Q: The target is a phosphoesterase from Desulfurobacteriaceae: MKIAVVSDSHDNLSKIEEFAKIVNSEDIDLVIHCGDFVSPFSIKLLLSKLKCDFIGVFGNNDGEVAGLLKISGGLLEKTPIYKEIDGKRFAIMHEPFFVDSLSKSADFDYILYGHTHKLDTRVINGCQIINPGELCGYLTGKSTFVILDTFQRFVEVRVL

The starting design is a 65-residue minibinder: SNRNFEGMSKDELFDEMMEIFDEYVEEGSEELKEDLEDVFIEMGYSEEQRELYSKEVDFNYKLAQ

The two are predicted to dock like this:
Amino acid sequence: MKIAVVSDSHDNLSKIEEFAKIVNSEDIDLVIHCGDFVSPFSIKLLLSKLKCDFIGVFGNNDGEVAGLLKISGGLLEKTPIYKEIDGKRFAIMHEPFFVDSLSKSADFDYILYGHTHKLDTRVINGCQIINPGELCGYLTGKSTFVILDTFQRFVEVRVL
Amino acid sequence: SNRNFEGMSKDELFDEMMEIFDEYVEEGSEELKEDLEDVFIEMGYSEEQRELYSKEVDFNYKLAQ
């Protein structure tokens, strides 16, 4: 199963459109967004363009949670969330909450987070940790996301 | 504005904003754009946020054409 992991898009609508175009042109089964969209209009754009399945968590901006849940059709959830996807155990969050302890617990195959805008692809105790960096590119000068393959067990950083 | 927002909760204002947005993306009228700008004020968005969101709304409209 191919999953595109993305985060911290921060209303960069041009990068959101470009990201969706790339994902739609490749055999990506699911997009996981680790938070900080920020506007409802950027969320509407992303969801209107994606052809694959979507899961997202809220970032630091949660004042409109009821509305954002509604416009996403329930696809945005409060962080952290725990999902089984393709037989793998995922922890998905925005702010890195106990990442080192969770990676050592043997409870998760994947830990996905955002917030820091910094790429992280570490493996700790057999757990793959992923921060995809920022999609927006505003803090680092690089717009990135990560492709994760649960079957082939690889991780690829993509630069836009 | 062609809309009355008085007495609405933040959740109600958000719903109204997204309804107006959906109509604007479809129709693109000046009246709907003014209604969006009015609801941004009622939501309590800063001047910087309102300017950003106005551009985002227009980006969505243009892309849908």

Where do they meet?

A: Mostly on the target's helices. Its P40, F41 and I71 form a nonpolar patch, with L13 and L45 nearby and charged D11, K44, E64 and K70 around them. The binder engages mainly through helices 1 and 3. However believable they seem, all the structures and binding effects here are computed, not measured.

Q: What does the swap E56Y do in the binder's helix 3?

A: E56 hydrogen-bonds to target S39 and lies against target L13 and the like-charged D11. The variant ranks higher and becomes the current lead. Y56 contacts target D11, L13, S39 and F41, while binder F59 reaches target S14. Removing repulsion and adding nonpolar surface probably both help.

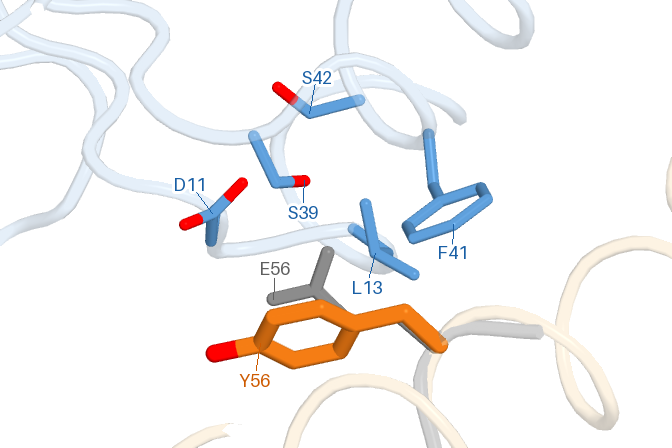
E56Y, with the old side chain gray, the new one orange, and target D11, L13, S39, F41 and S42 blue. Only one of the repeated predictions is pictured each time, with dashes for its possible hydrogen bonds; the text goes by what most predictions agree on, which may be fewer bonds.

Q: What about a positive charge there, Y56K?

A: This replaces the ring lying against target D11, L13, S39 and F41. Predicted binding is greatly reduced, and the binder cannot be placed reliably. Lysine could in principle pair with target D11, but apparently suits the nonpolar neighbors poorly.

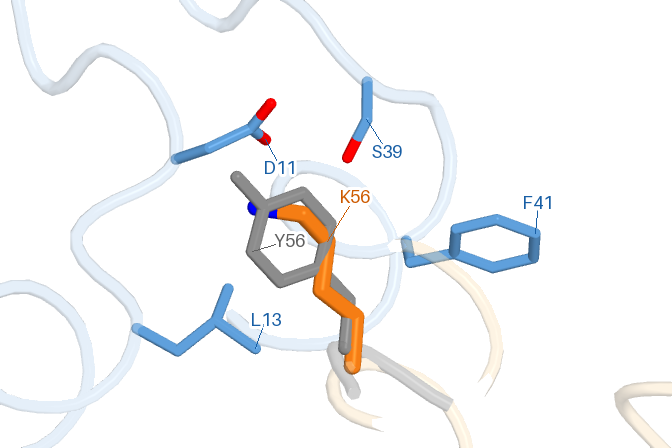
Y56K beside target D11, L13, S39 and F41.

Q: And the neutral Y56N?

A: Giving up the same tyrosine contacts, this variant ranks lower. N56 hydrogen-bonds to target D11 and still touches L13 and F41, but a small polar group probably covers them less well. Y56 stays.

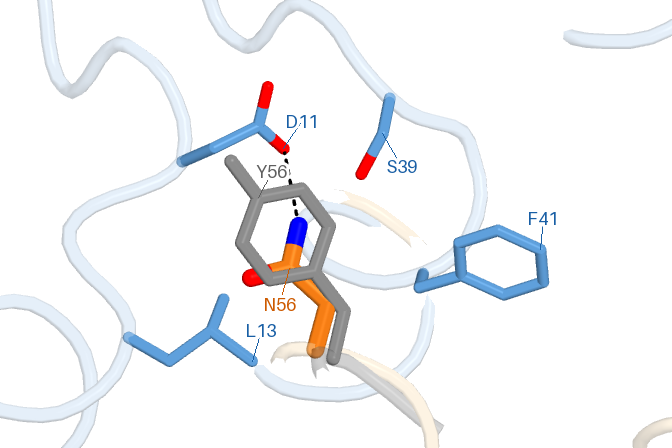
Y56N with target D11, L13, S39 and F41.

Q: What happens with F40L in helix 2?

A: Binder F40 rests against target F41. The predicted effect is strongly negative, with no dependable bound arrangement. Leucine may lack the reach and flat face needed to meet that ring.

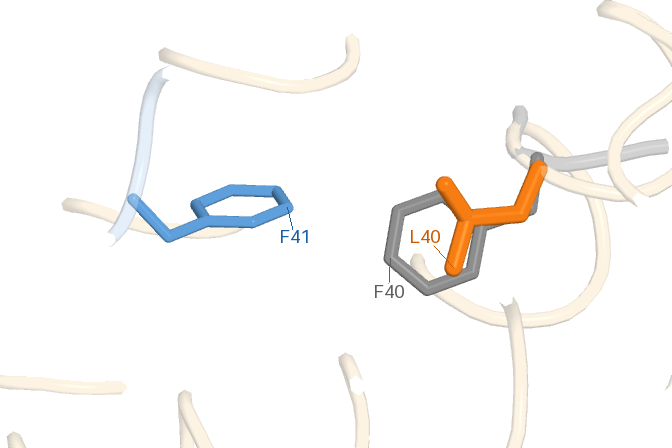
F40L next to target F41.

Q: How does D22W fare in helix 1?

A: Binder D22 forms a salt bridge with target K44. The variant is far inferior by the score, and its position on the target is uncertain. Losing the charge pair, adding bulk, or both could be responsible.

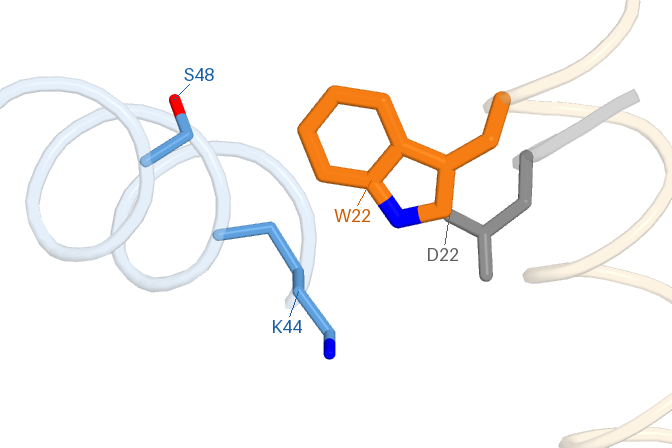
D22W near target K44 and S48.

Q: And Y45D, in the binder's loop?

A: Y45 leans on target E64 and hydrogen-bonds to it. This variant ranks far lower. No trustworthy complex emerges; the swap presumably turns a hydrogen bond into repulsion between acids.

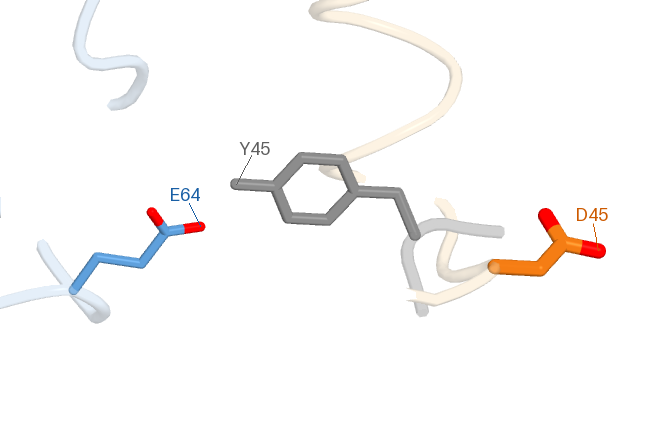
Y45D overlaid on the earlier design's pose, with target E64.

Q: What does N60H do in helix 3?

A: Binder N60 hydrogen-bonds to the backbone of target F41. Predicted binding is improved, so H60 joins Y56 in the current lead. Histidine keeps that bond and also meets target K44 and L45, which likely explains the gain.

Elsewhere, binder D11 gains a salt bridge to target K70, and binder Y53 a hydrogen bond to target E64. Binder F14 trades target E64 for K70, while binder M18 leaves target P40.

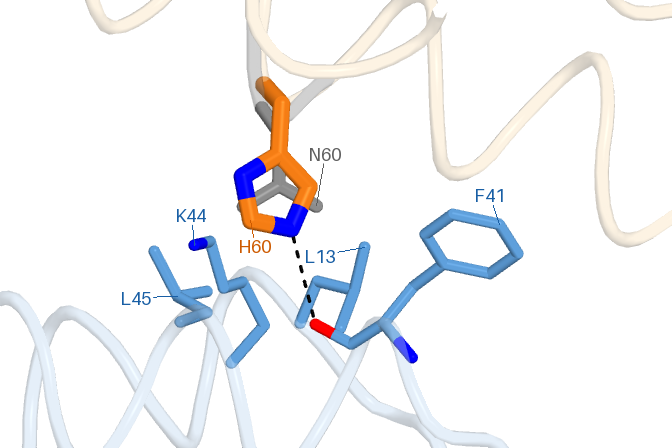
N60H among target L13, F41, K44 and L45.

Q: With H60 in place, what does D22W do?

A: It again removes the salt bridge to target K44, and predicted binding is again sharply reduced. The binder has no reliable placement, suggesting that histidine's contact with that lysine cannot make up for the swap.

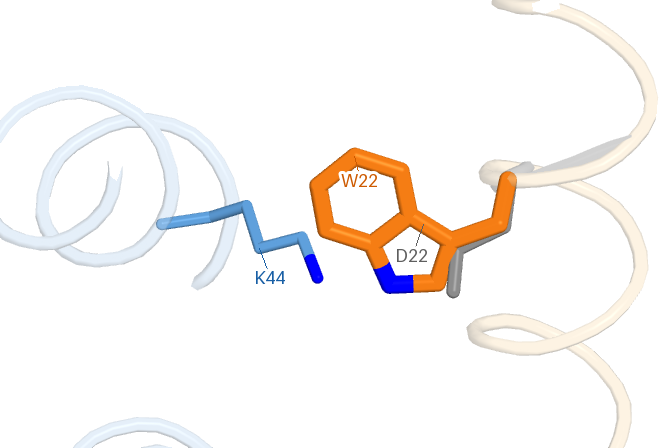
D22W overlaid on the earlier design's pose, with target K44.

Q: What about a larger ring in helix 1, F21W?

A: Binder F21 sits against target F41 and K44. The variant is inferior by the score. W21 keeps both partners, but binder F40 and V57 lose target F41, and binder Y56 loses target S39. New hydrogen bonds link binder D11 to target K70, through backbone, and binder Y56 to target D11, while binder L63 reaches target L45. Despite these additions, tryptophan may crowd its neighbors away from target F41.

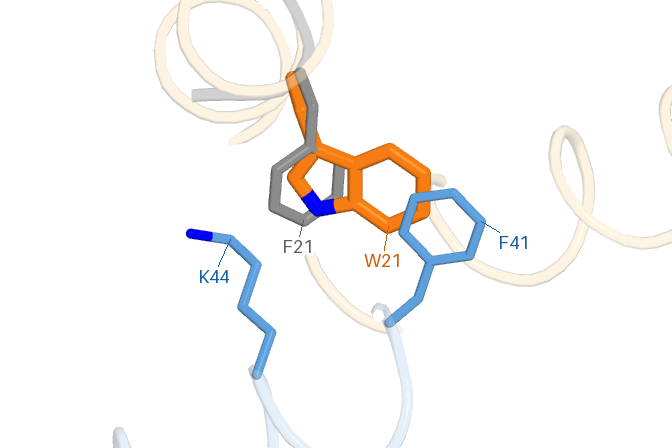
F21W beside target F41 and K44.

Q: And D15Y, on the same helix?

A: Binder D15 lies against target K70 and pairs with its charge. The swap has a large negative predicted effect. Y15 finds no consistent partner on the target, so the missing salt bridge is the likely cost.

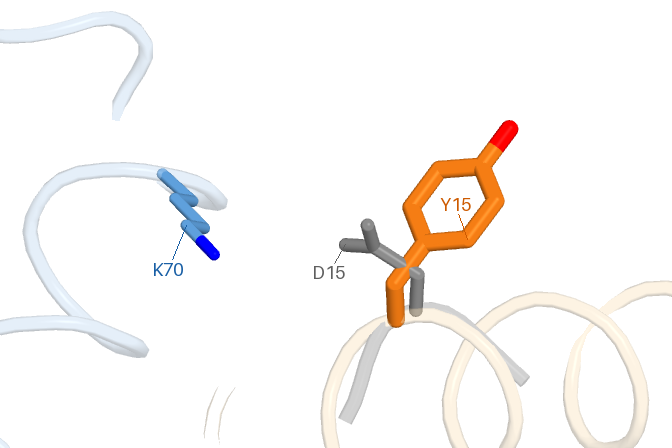
D15Y near target K70.

Q: One turn earlier in the binder, what does D11Y do?

A: Binder D11 also makes a salt bridge with target K70. The variant ranks much lower than the current lead. Y11 touches target A66 instead, apparently a poor exchange for charge pairing.

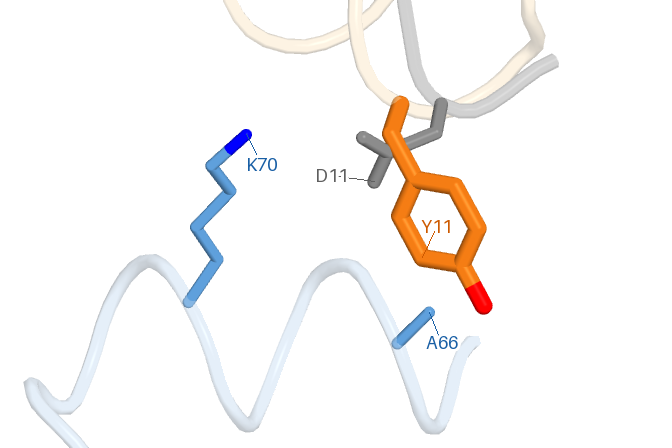
Binder swap D11Y with target A66 and K70.

Q: How about Y53G in helix 3?

A: Binder Y53 covers target S39 and F41 and hydrogen-bonds to target E64. Predicted binding is greatly reduced, leaving the bound arrangement unclear. Glycine removes the whole side chain and may also loosen the helix.

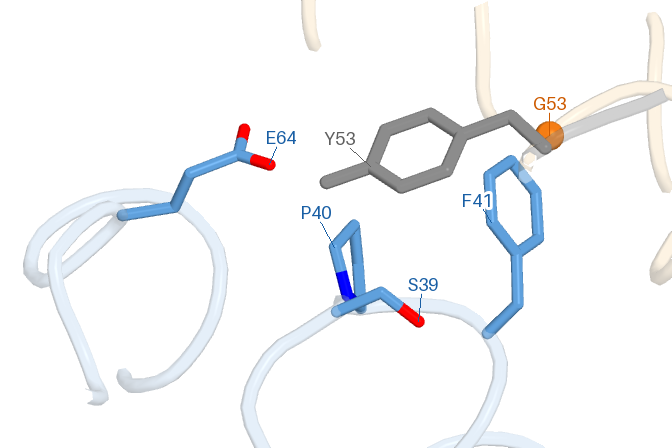
Y53G overlaid on the earlier design's pose, with target S39, P40, F41 and E64.

Q: What follows from M17Y in helix 1?

A: Binder M17 only grazes target P40 and F41. By the score, the variant is far inferior, and it cannot be positioned with confidence. Those faint contacts do not explain so large a drop; perhaps a rigid ring cannot fit where flexible methionine does.

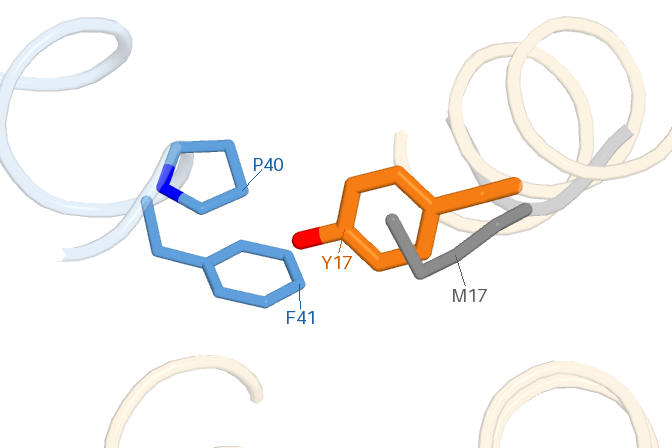
M17Y overlaid on the earlier design's pose, with target P40 and F41.

Q: And V57A in helix 3?

A: Binder V57 touches target F41. The predicted effect is negative. A57 makes no lasting target contact, binder Y53 loses its hydrogen bond to target E64, and binder Y56 leaves target S39. Valine probably fills space beside target F41 and helps seat its neighbors.

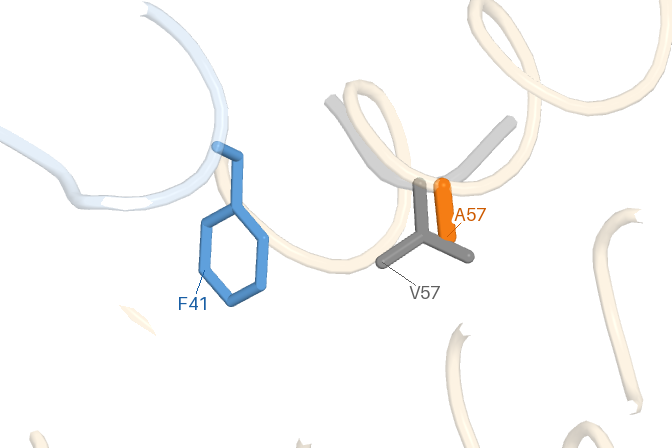
V57A next to target F41.

Q: What does Q49R do, earlier in that helix?

A: Binder Q49 has no regular partner on the target. The variant is superior by the score, and the current lead now carries R49, Y56 and H60. Arginine forms a salt bridge with target E64, its length and positive charge likely supplying an attraction that glutamine cannot.

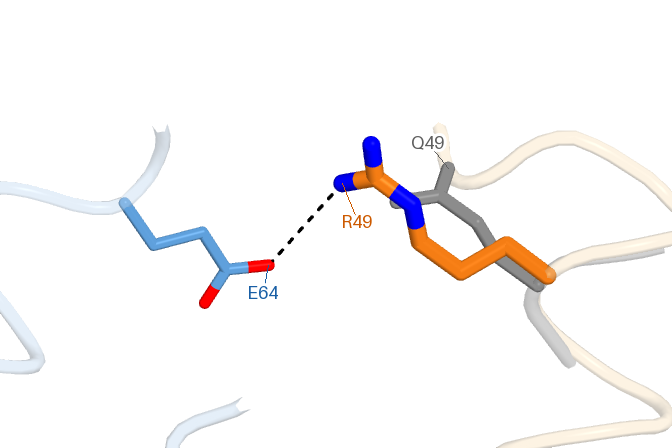
Q49R near target E64.

Q: What about Y45F in the loop?

A: Binder Y45 contacts target E64 and hydrogen-bonds to it; the swap removes only its hydroxyl. The variant ranks far lower. F45 merely brushes target E64, binder Y53 loses its own hydrogen bond there, and binder D11 loses its bridge to target K70. Together with Y45D, this suggests that the position needs a well-placed hydrogen-bond donor.

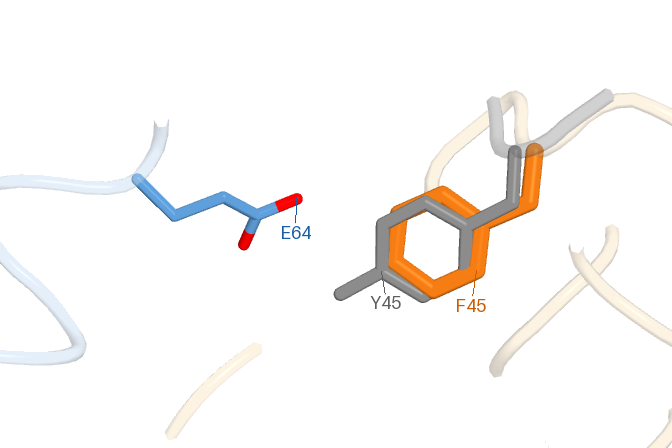
Y45F beside target E64.

Q: How does F14M fare in helix 1?

A: Binder F14 nestles against target P40, G67, K70 and I71. Predicted binding is reduced. M14 retains only P40 and G67 on the target, and binder M18 loses target F41. A broad ring seems to cover this surface better than a slender chain.

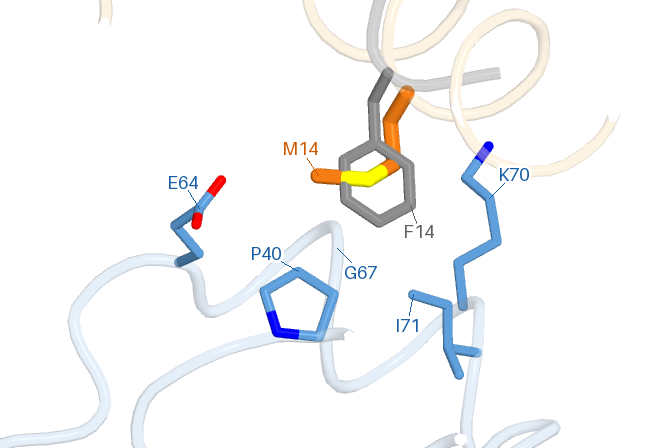
F14M among target P40, E64, G67, K70 and I71.

Q: And F14P?

A: This takes the same ring away from target P40, G67, K70 and I71. The predicted effect is strongly negative, and no convincing complex results. Besides offering less surface, proline lacks a backbone NH and probably distorts helix 1.

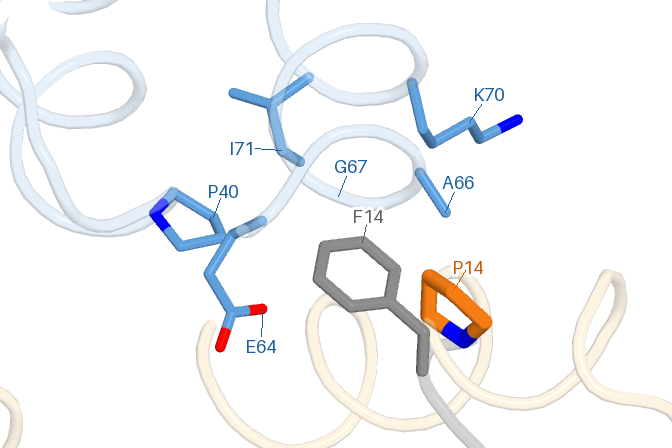
F14P with target P40, E64, A66, G67, K70 and I71.

Q: What does Y56L do in helix 3?

A: Binder Y56 lies against target D11, L13, S39 and F41. Predicted binding is essentially unchanged, so the current lead keeps tyrosine. L56 holds all those partners except S39. Binder F14 and M18 regain target E64 and P40, respectively, while binder D11 loses its bridge to target K70, binder Y53 its hydrogen bond to target E64, and binder F59 its contact with target L45. Since glutamate, lysine and asparagine all rank below tyrosine, uncharged hydrophobic bulk appears to matter more here than an aromatic ring.

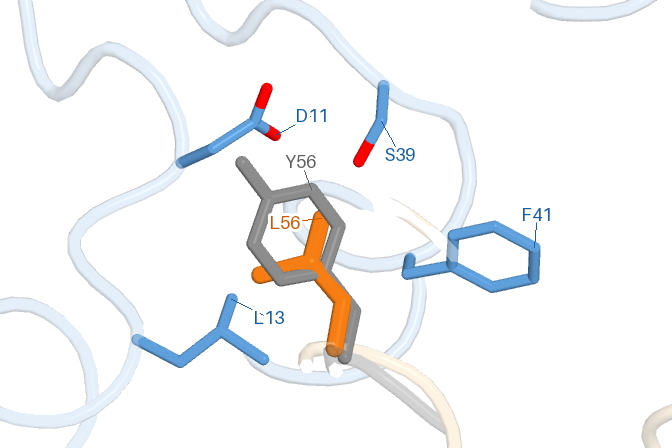
Y56L beside target D11, L13, S39 and F41.

Q: Which design is best overall?

A: The one combining E56Y, N60H and Q49R. It ranks far higher than the start, and its interface is predicted with confidence. Its sequence is: SNRNFEGMSKDELFDEMMEIFDEYVEEGSEELKEDLEDVFIEMGYSEERRELYSKYVDFHYKLAQ

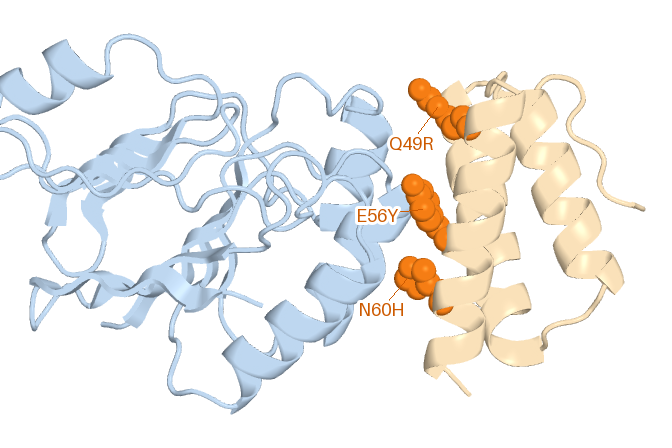
The final complex, with the target pale blue, the binder pale orange, and the side chains from Q49R, E56Y and N60H as orange spheres.

Q: So what does this target want from a binder?

A: The predictions favor a close-fitting, largely hydrophobic enclosure for target F41, built from binder M18, F21, F40, Y53, Y56 and V57. Position 56 accepts tyrosine or leucine. At binder position 60, histidine adds packing while keeping the hydrogen bond to the target's backbone, and at position 14 phenylalanine suits the surface around target G67 and I71.

Around that core, they favor complementary polar groups: acidic binder D11 and D15 for target K70, binder D22 for target K44, and binder R49 plus the tyrosines at 45 and 53 for target E64.

They disfavor charged or small polar residues at binder position 56, aromatic rings in place of the salt-bridging aspartates, and loss of the Y45 hydroxyl. They also argue against larger side chains at 17 and 21, smaller ones at 40 and 57, and glycine or proline in place of the helices' contact rings.